# Single substitutions in a nanobody designed against a NIPSNAP domain

The target was a bacterial NIPSNAP domain-containing protein, of which the sequence used may represent a single domain. Its modelled binding site comprised a helical surface and the neighboring β-strands.

Target sequence: MIIERLTFHVKYGQGDALLGVIREFSKKFASELTGSNNGFRVCTDQTGPMFTVTWDTEFPNLKTWADFEEKSQSVFAREDWQAWFAKMQPLVERGERQLLSVVDM

Starting nanobody (VHH) sequence: QVQLQESGGGLVQAGGSLRLSCAASGNLFNVLLMGWYRQAPGKEREFVAGILRRGSTIYADSVKGRFTISRDNAKNTVYLQMNSLKPEDTAVYYCAVLKRDPDNPFRSYFYWGQGTQVTVSS

All structures and effects on binding were computational predictions, and none was measured. Residues were numbered sequentially along each chain, without an antibody numbering scheme. Each variant carried one substitution in the template, meaning the best design up to that point.

## Leu33Gly

Leu33 in CDR1, which only grazed target Trp65, was replaced by glycine. Predicted association was disfavored relative to the template. No reliable complex was obtained. Because leucine made so little contact, its role may have been to support the binder's local conformation, which glycine would loosen.

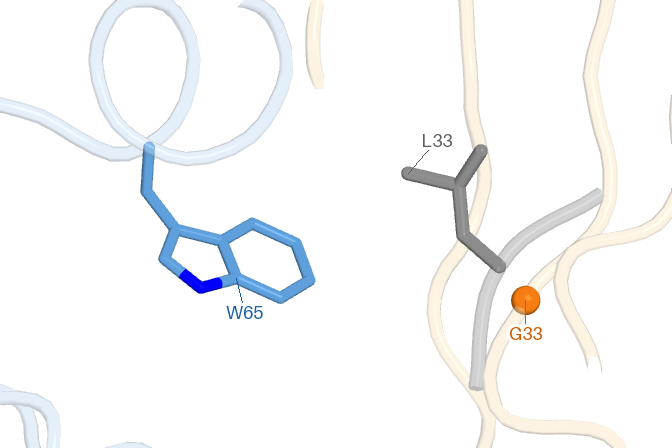
Leu33Gly beside target Trp65, with the old residue in gray, the new one in orange and the target in blue. In every panel, a dashed line is a polar contact in that particular model; the text counts only contacts that most of the models share.

## Asn104Leu

Asn104 in CDR3 rested against target Phe85 and was changed to leucine. The variant was predicted to associate about as readily as the template and was not carried forward. Leucine kept the Phe85 contact and reached target Gln89, but the added nonpolar surface apparently contributed little.

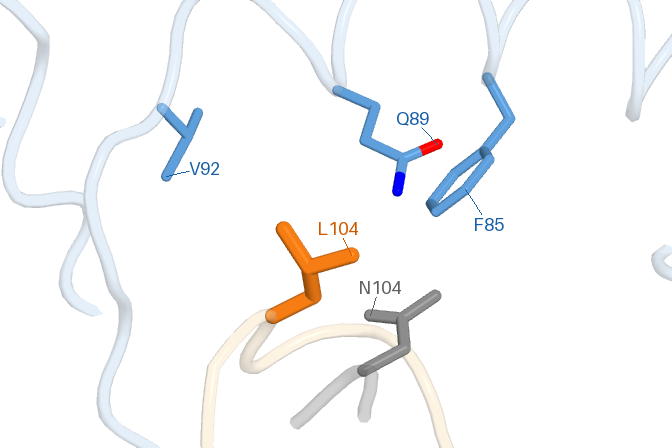
Asn104Leu with target Phe85, Gln89 and Val92.

## Phe110Trp

Tryptophan replaced Phe110 in CDR3, whose ring lay against target Glu69, Glu70 and Gln73. Computed binding went down. The variant could not be placed on the target with confidence, possibly because the bulkier, fused indole ring fitted poorly against this helix.

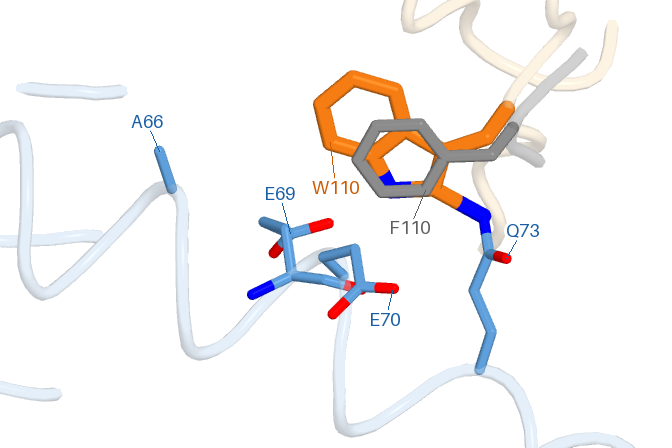
Phe110Trp with target Ala66, Glu69, Glu70 and Gln73.

## Asn104Met

Asn104, the CDR3 neighbor of target Phe85, was changed to methionine. Modelled association was on par with the template, which was retained. Methionine touched target Phe85 and Gln89, and binder Arg107 also came against Phe85. As with leucine, extra contact brought no evident benefit, suggesting a tolerant position.

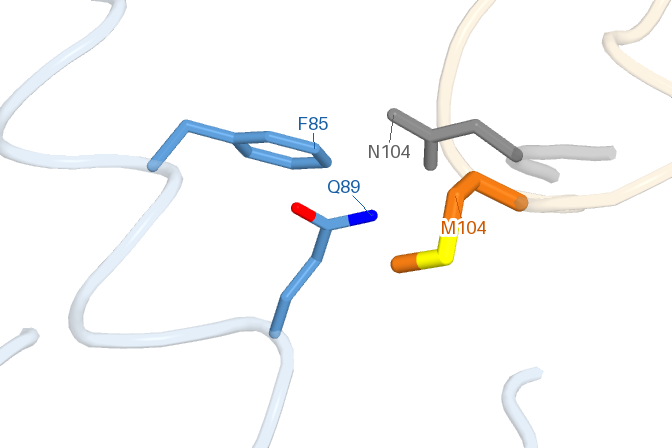
Asn104Met with target Phe85 and Gln89.

## Phe106Val

Phe106 in CDR3, which contacted target Leu6, Phe8, Met88 and Gly95, was reduced to valine. This variant was predicted to associate more readily and became the template.

Valine lay against target Phe8, Trp84 and Met88, and its backbone formed a hydrogen bond with target Arg97. Elsewhere, binder Leu52 reached target Leu99, binder Asn104 reached target Met88, and binder Arg100 hydrogen-bonded to the backbone of target Gly95. Binder Ser108 lost its hydrogen bond to Arg97. The smaller hydrophobic side chain may have let the loop settle closer to the strands while still occupying this nonpolar pocket.

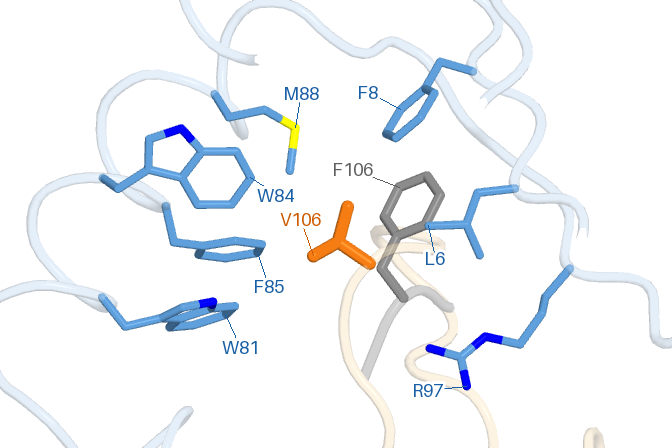
Phe106Val with target residues including Leu6, Phe8, Trp84, Met88 and Arg97.

## Phe110Pro

Proline was substituted for CDR3 Phe110, which in the new template touched target Glu69, Glu70 and Gln73 and made a backbone hydrogen bond to Gln73. Predicted binding fell sharply, and no dependable bound arrangement emerged. Proline lacks both an aromatic ring and an amide hydrogen, and it constrains the backbone, so packing and hydrogen bonding may have suffered together.

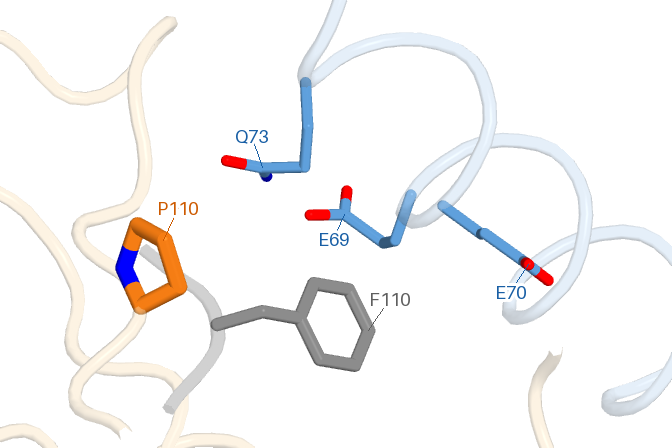
Phe110Pro with target Glu69, Glu70 and Gln73.

## Phe110Tyr

The same Phe110, lying along target Glu69, Glu70 and Gln73, was changed to tyrosine. Computed association was favored, and the substitution joined Phe106Val in the template.

Tyrosine retained the contacts with Glu70 and Gln73, including the backbone hydrogen bond, but no longer touched Glu69. Binder Leu32 gained contact with target Trp65 and Arg97, and binder Ser108 added a hydrogen bond to Gln73. In the framework, Tyr37 lost its hydrogen bond to the backbone of target Ala66, Phe47 lost contact with Ala66, and Trp112 with Glu70. Tyrosine plausibly preserved the fit of a six-membered ring while its hydroxyl suited the polar surroundings, although the gain could also have come from the wider rearrangement.

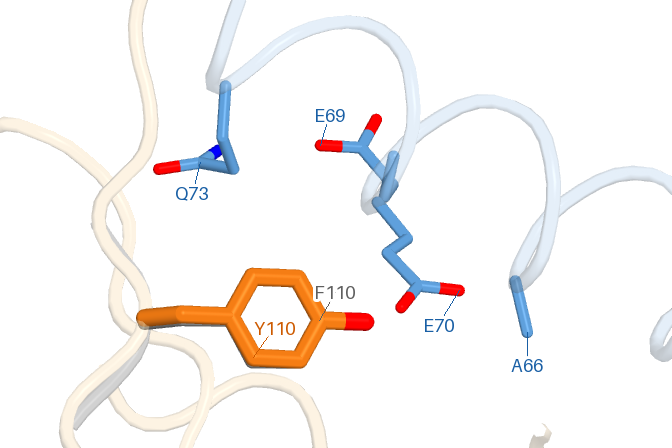
Phe110Tyr with target Ala66, Glu69, Glu70 and Gln73.

## Leu98Glu

Leu98 in CDR3, seated against target Trp65 and Glu69, was replaced by glutamate. The variant was predicted to associate far less readily than the template. Glutamate formed a salt bridge with target Arg97, but it left Trp65 and placed its negative charge beside Glu69. Binder Leu32 also lost Trp65, while framework Arg45 paired with target Glu70 and Phe47 regained target Ala66. Charge repulsion and lost hydrophobic packing probably outweighed the new salt bridges.

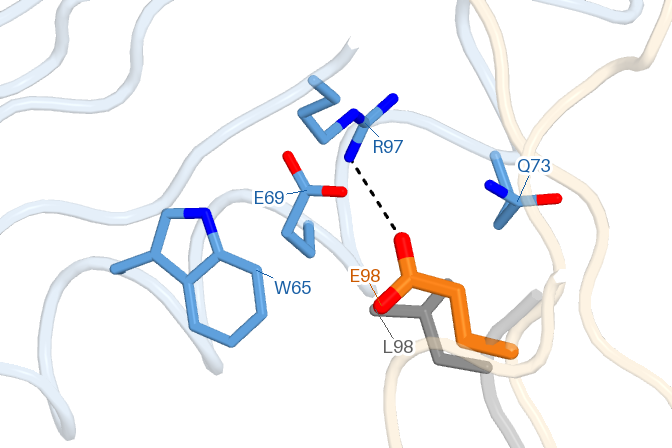
Leu98Glu with target Trp65, Glu69, Gln73 and Arg97.

## Leu33Ile

Isoleucine replaced CDR1 Leu33, a marginal neighbor of target Trp65. Modelled binding decreased. Isoleucine made similarly little contact, but binder Leu52 lost its packing against target Leu62 and Trp65. Together with the glycine result, this suggested that Leu33 acted indirectly, by positioning neighboring binder residues.

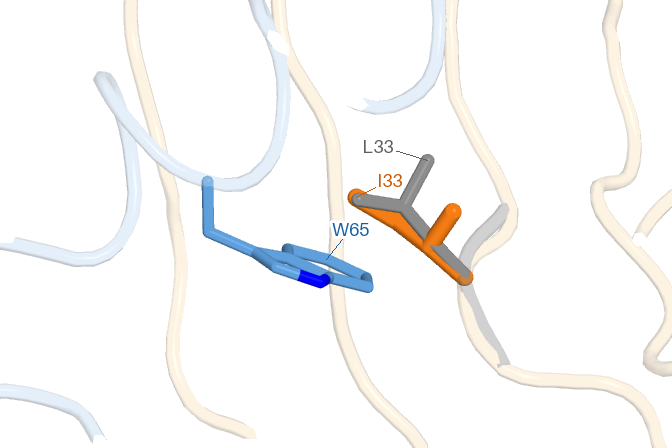
Leu33Ile with target Trp65.

## Tyr110His

Tyr110 in CDR3, which touched target Glu70 and Gln73 and hydrogen-bonded to the latter through its backbone, was changed to histidine. Predicted association was less favorable than for the template. Histidine kept only the packing against Gln73, and binder Leu32 parted from target Trp65. Across the variants at this position, a six-membered aromatic ring appeared to match the surface best.

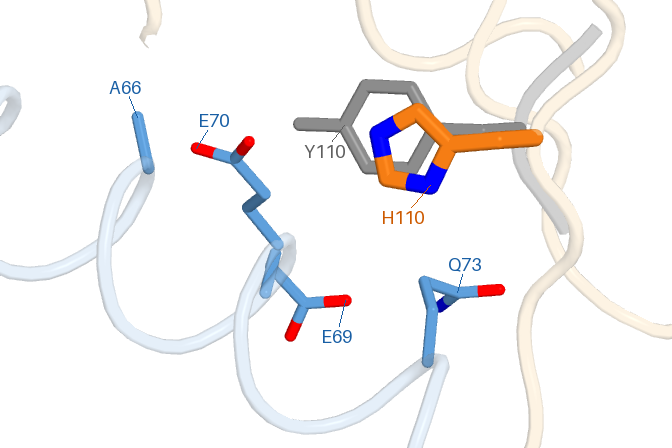
Tyr110His with target Ala66, Glu69, Glu70 and Gln73.

## Ser108Asn

Asparagine replaced Ser108 in CDR3, whose side chain hydrogen-bonded to target Glu69 and Gln73 and whose backbone also bonded to Gln73. The variant was expected to associate much less readily than the template. Its position on the target remained uncertain. Although asparagine is also polar, its larger amide probably could not reproduce the geometry of the short serine hydroxyl.

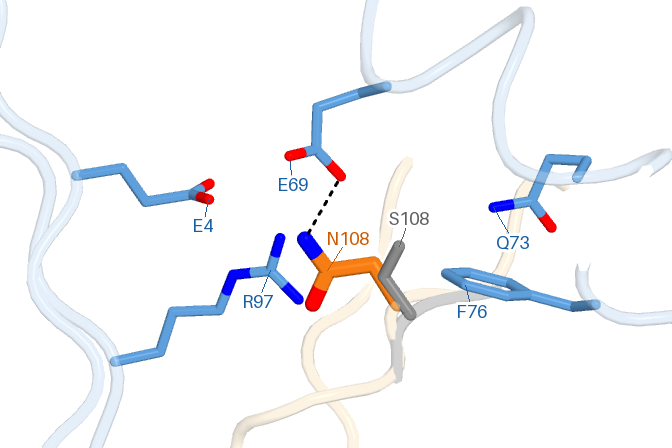
Ser108Asn with target Glu4, Glu69, Gln73, Phe76 and Arg97.

## Leu98Lys

CDR3 Leu98, in contact with target Trp65 and Glu69, was changed to lysine. Computed binding dropped steeply, and no trustworthy complex was available for inspection. A positive charge might in principle complement Glu69, but target Arg97 was also nearby, and partly burying either charge in place of leucine was probably costly.

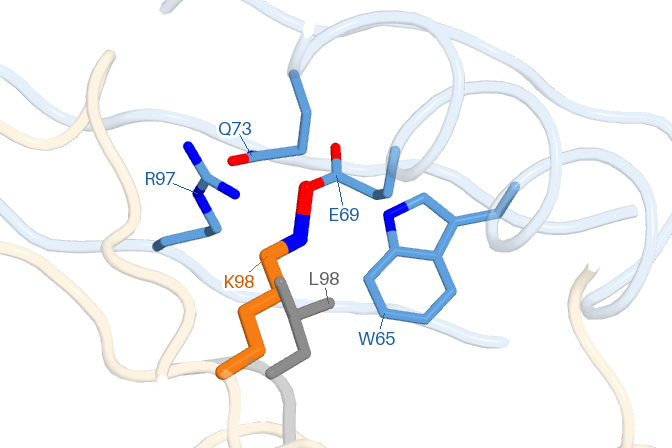
Leu98Lys with target Trp65, Glu69, Gln73 and Arg97.

## Leu98Phe

Phenylalanine was introduced at the same Leu98, beside target Trp65 and Glu69. Modelled association was strongly disfavored relative to the template. The binder again had no well-defined placement. Hydrophobicity alone thus seemed insufficient, and the rigid ring may have been too large for the space that leucine filled.

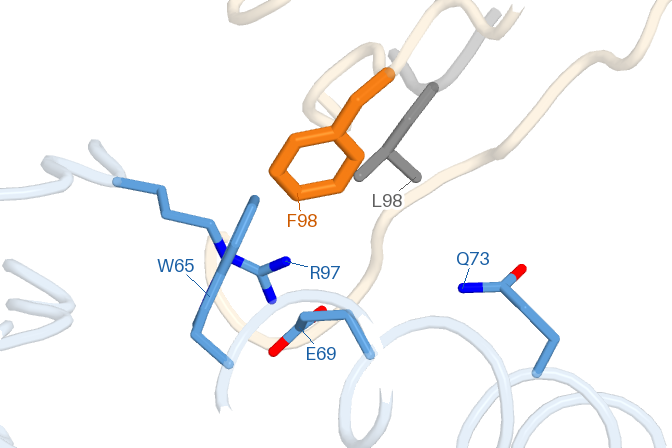
Leu98Phe with target Trp65, Glu69, Gln73 and Arg97.

## Arg107Asn

Arg107 in CDR3, which stretched across target Phe76, Trp81 and Phe85, was shortened to asparagine. The variant was predicted to associate less readily than the template. Only the Phe85 contact survived, and binder Leu32 lost contact with target Arg97. Arginine's long chain and flat cationic group suit aromatic surfaces, and asparagine presumably lacked the reach to span this cluster.

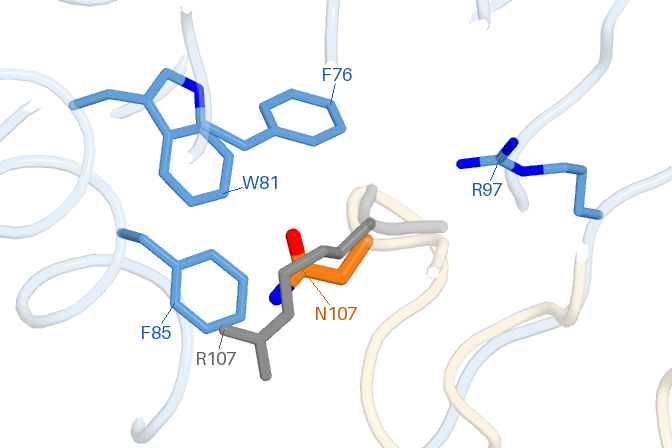
Arg107Asn with target Phe76, Trp81, Phe85 and Arg97.

## Arg100Asp

Aspartate replaced Arg100 in CDR3, which hydrogen-bonded to the backbone of target Gly95 and lay against target Arg97. Predicted binding went up, and the substitution entered the template. Aspartate gave up the Gly95 bond but stayed against Arg97 and formed a salt bridge with it. Target Glu70 also gained a salt bridge with framework Arg45 and regained contact with binder Trp112. Converting two adjacent positive charges into a complementary pair was the likeliest source of the improvement.

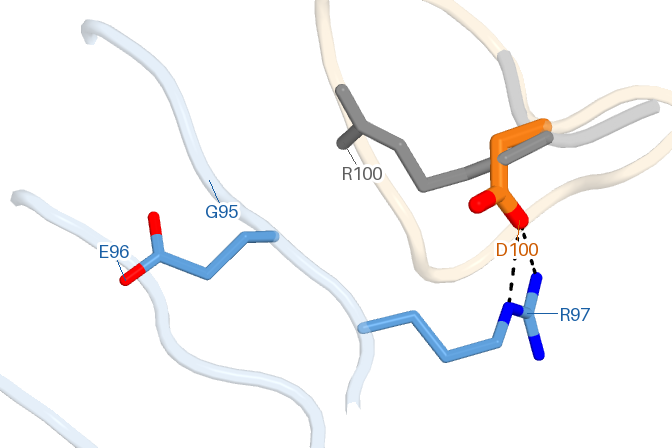
Arg100Asp with target Gly95, Glu96 and Arg97.

## Leu52Tyr

Leu52 in CDR2, which covered target Leu62, Trp65 and Leu99, was changed to tyrosine. Computed association was disfavored relative to the template. Tyrosine kept these contacts and added a hydrogen bond to the Leu62 backbone, while binder Ser108 gained packing against target Glu69. The contacts therefore did not explain the decline.

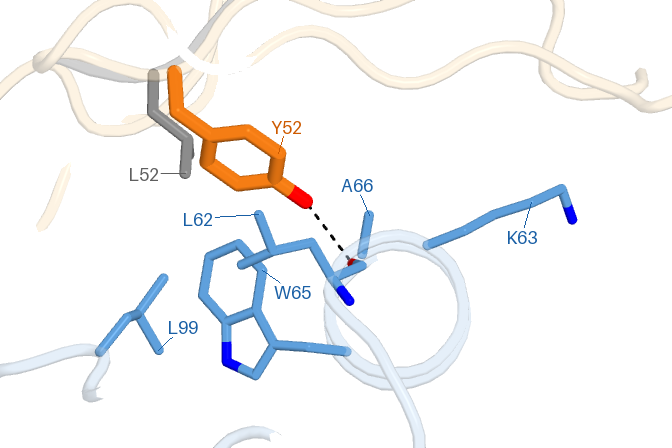
Leu52Tyr with target Leu62, Lys63, Trp65, Ala66 and Leu99.

## Arg100Asp + Phe106Val + Phe110Tyr

The best design overall carried Arg100Asp + Phe106Val + Phe110Tyr, all in CDR3. Its predicted binding was far better than that of the starting nanobody, although the interface was modelled with only moderate confidence.

Final sequence: QVQLQESGGGLVQAGGSLRLSCAASGNLFNVLLMGWYRQAPGKEREFVAGILRRGSTIYADSVKGRFTISRDNAKNTVYLQMNSLKPEDTAVYYCAVLKDDPDNPVRSYYYWGQGTQVTVSS

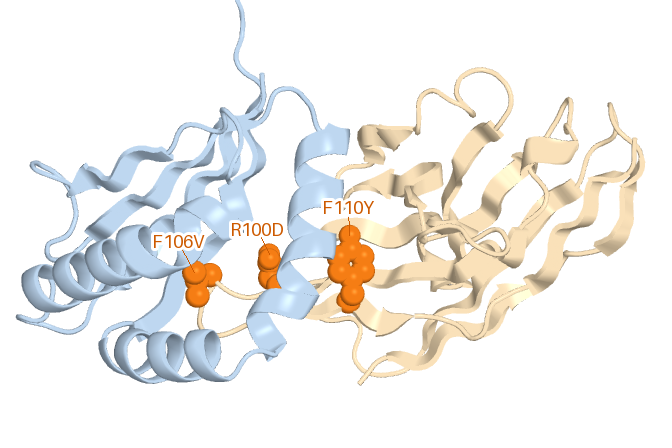
The final complex, with the target in pale blue, the binder in pale orange and the side chains of Arg100Asp + Phe106Val + Phe110Tyr as orange spheres.

The predictions favored an interface carried mainly by CDR3. A compact hydrophobic residue at binder position 106 suited the pocket lined by target Leu6, Phe8, Trp55, Trp84, Phe85 and Met88, with binder Pro105 on the adjacent strands. Aspartate was preferred at position 100, opposite target Arg97, and the long arginine at 107, across the aromatic cluster. Along the target helix bearing Trp65, Glu69, Glu70 and Gln73, the favored residues were an aliphatic leucine at 98, a small hydrogen-bonding serine at 108 and tyrosine at 110. Outside CDR3, leucine was preferred at 52 for the hydrophobic patch and at 33, probably as support.

The predictions disfavored charge or aromatic bulk at 98, asparagine at 107 or 108, tryptophan, histidine or proline at 110, tyrosine at 52, and glycine or isoleucine at 33. Hydrophobic replacements at 104 made little difference. Overall, they favored side chains matched in size and charge to the local target surface, and additional contacts alone did not ensure better predicted binding.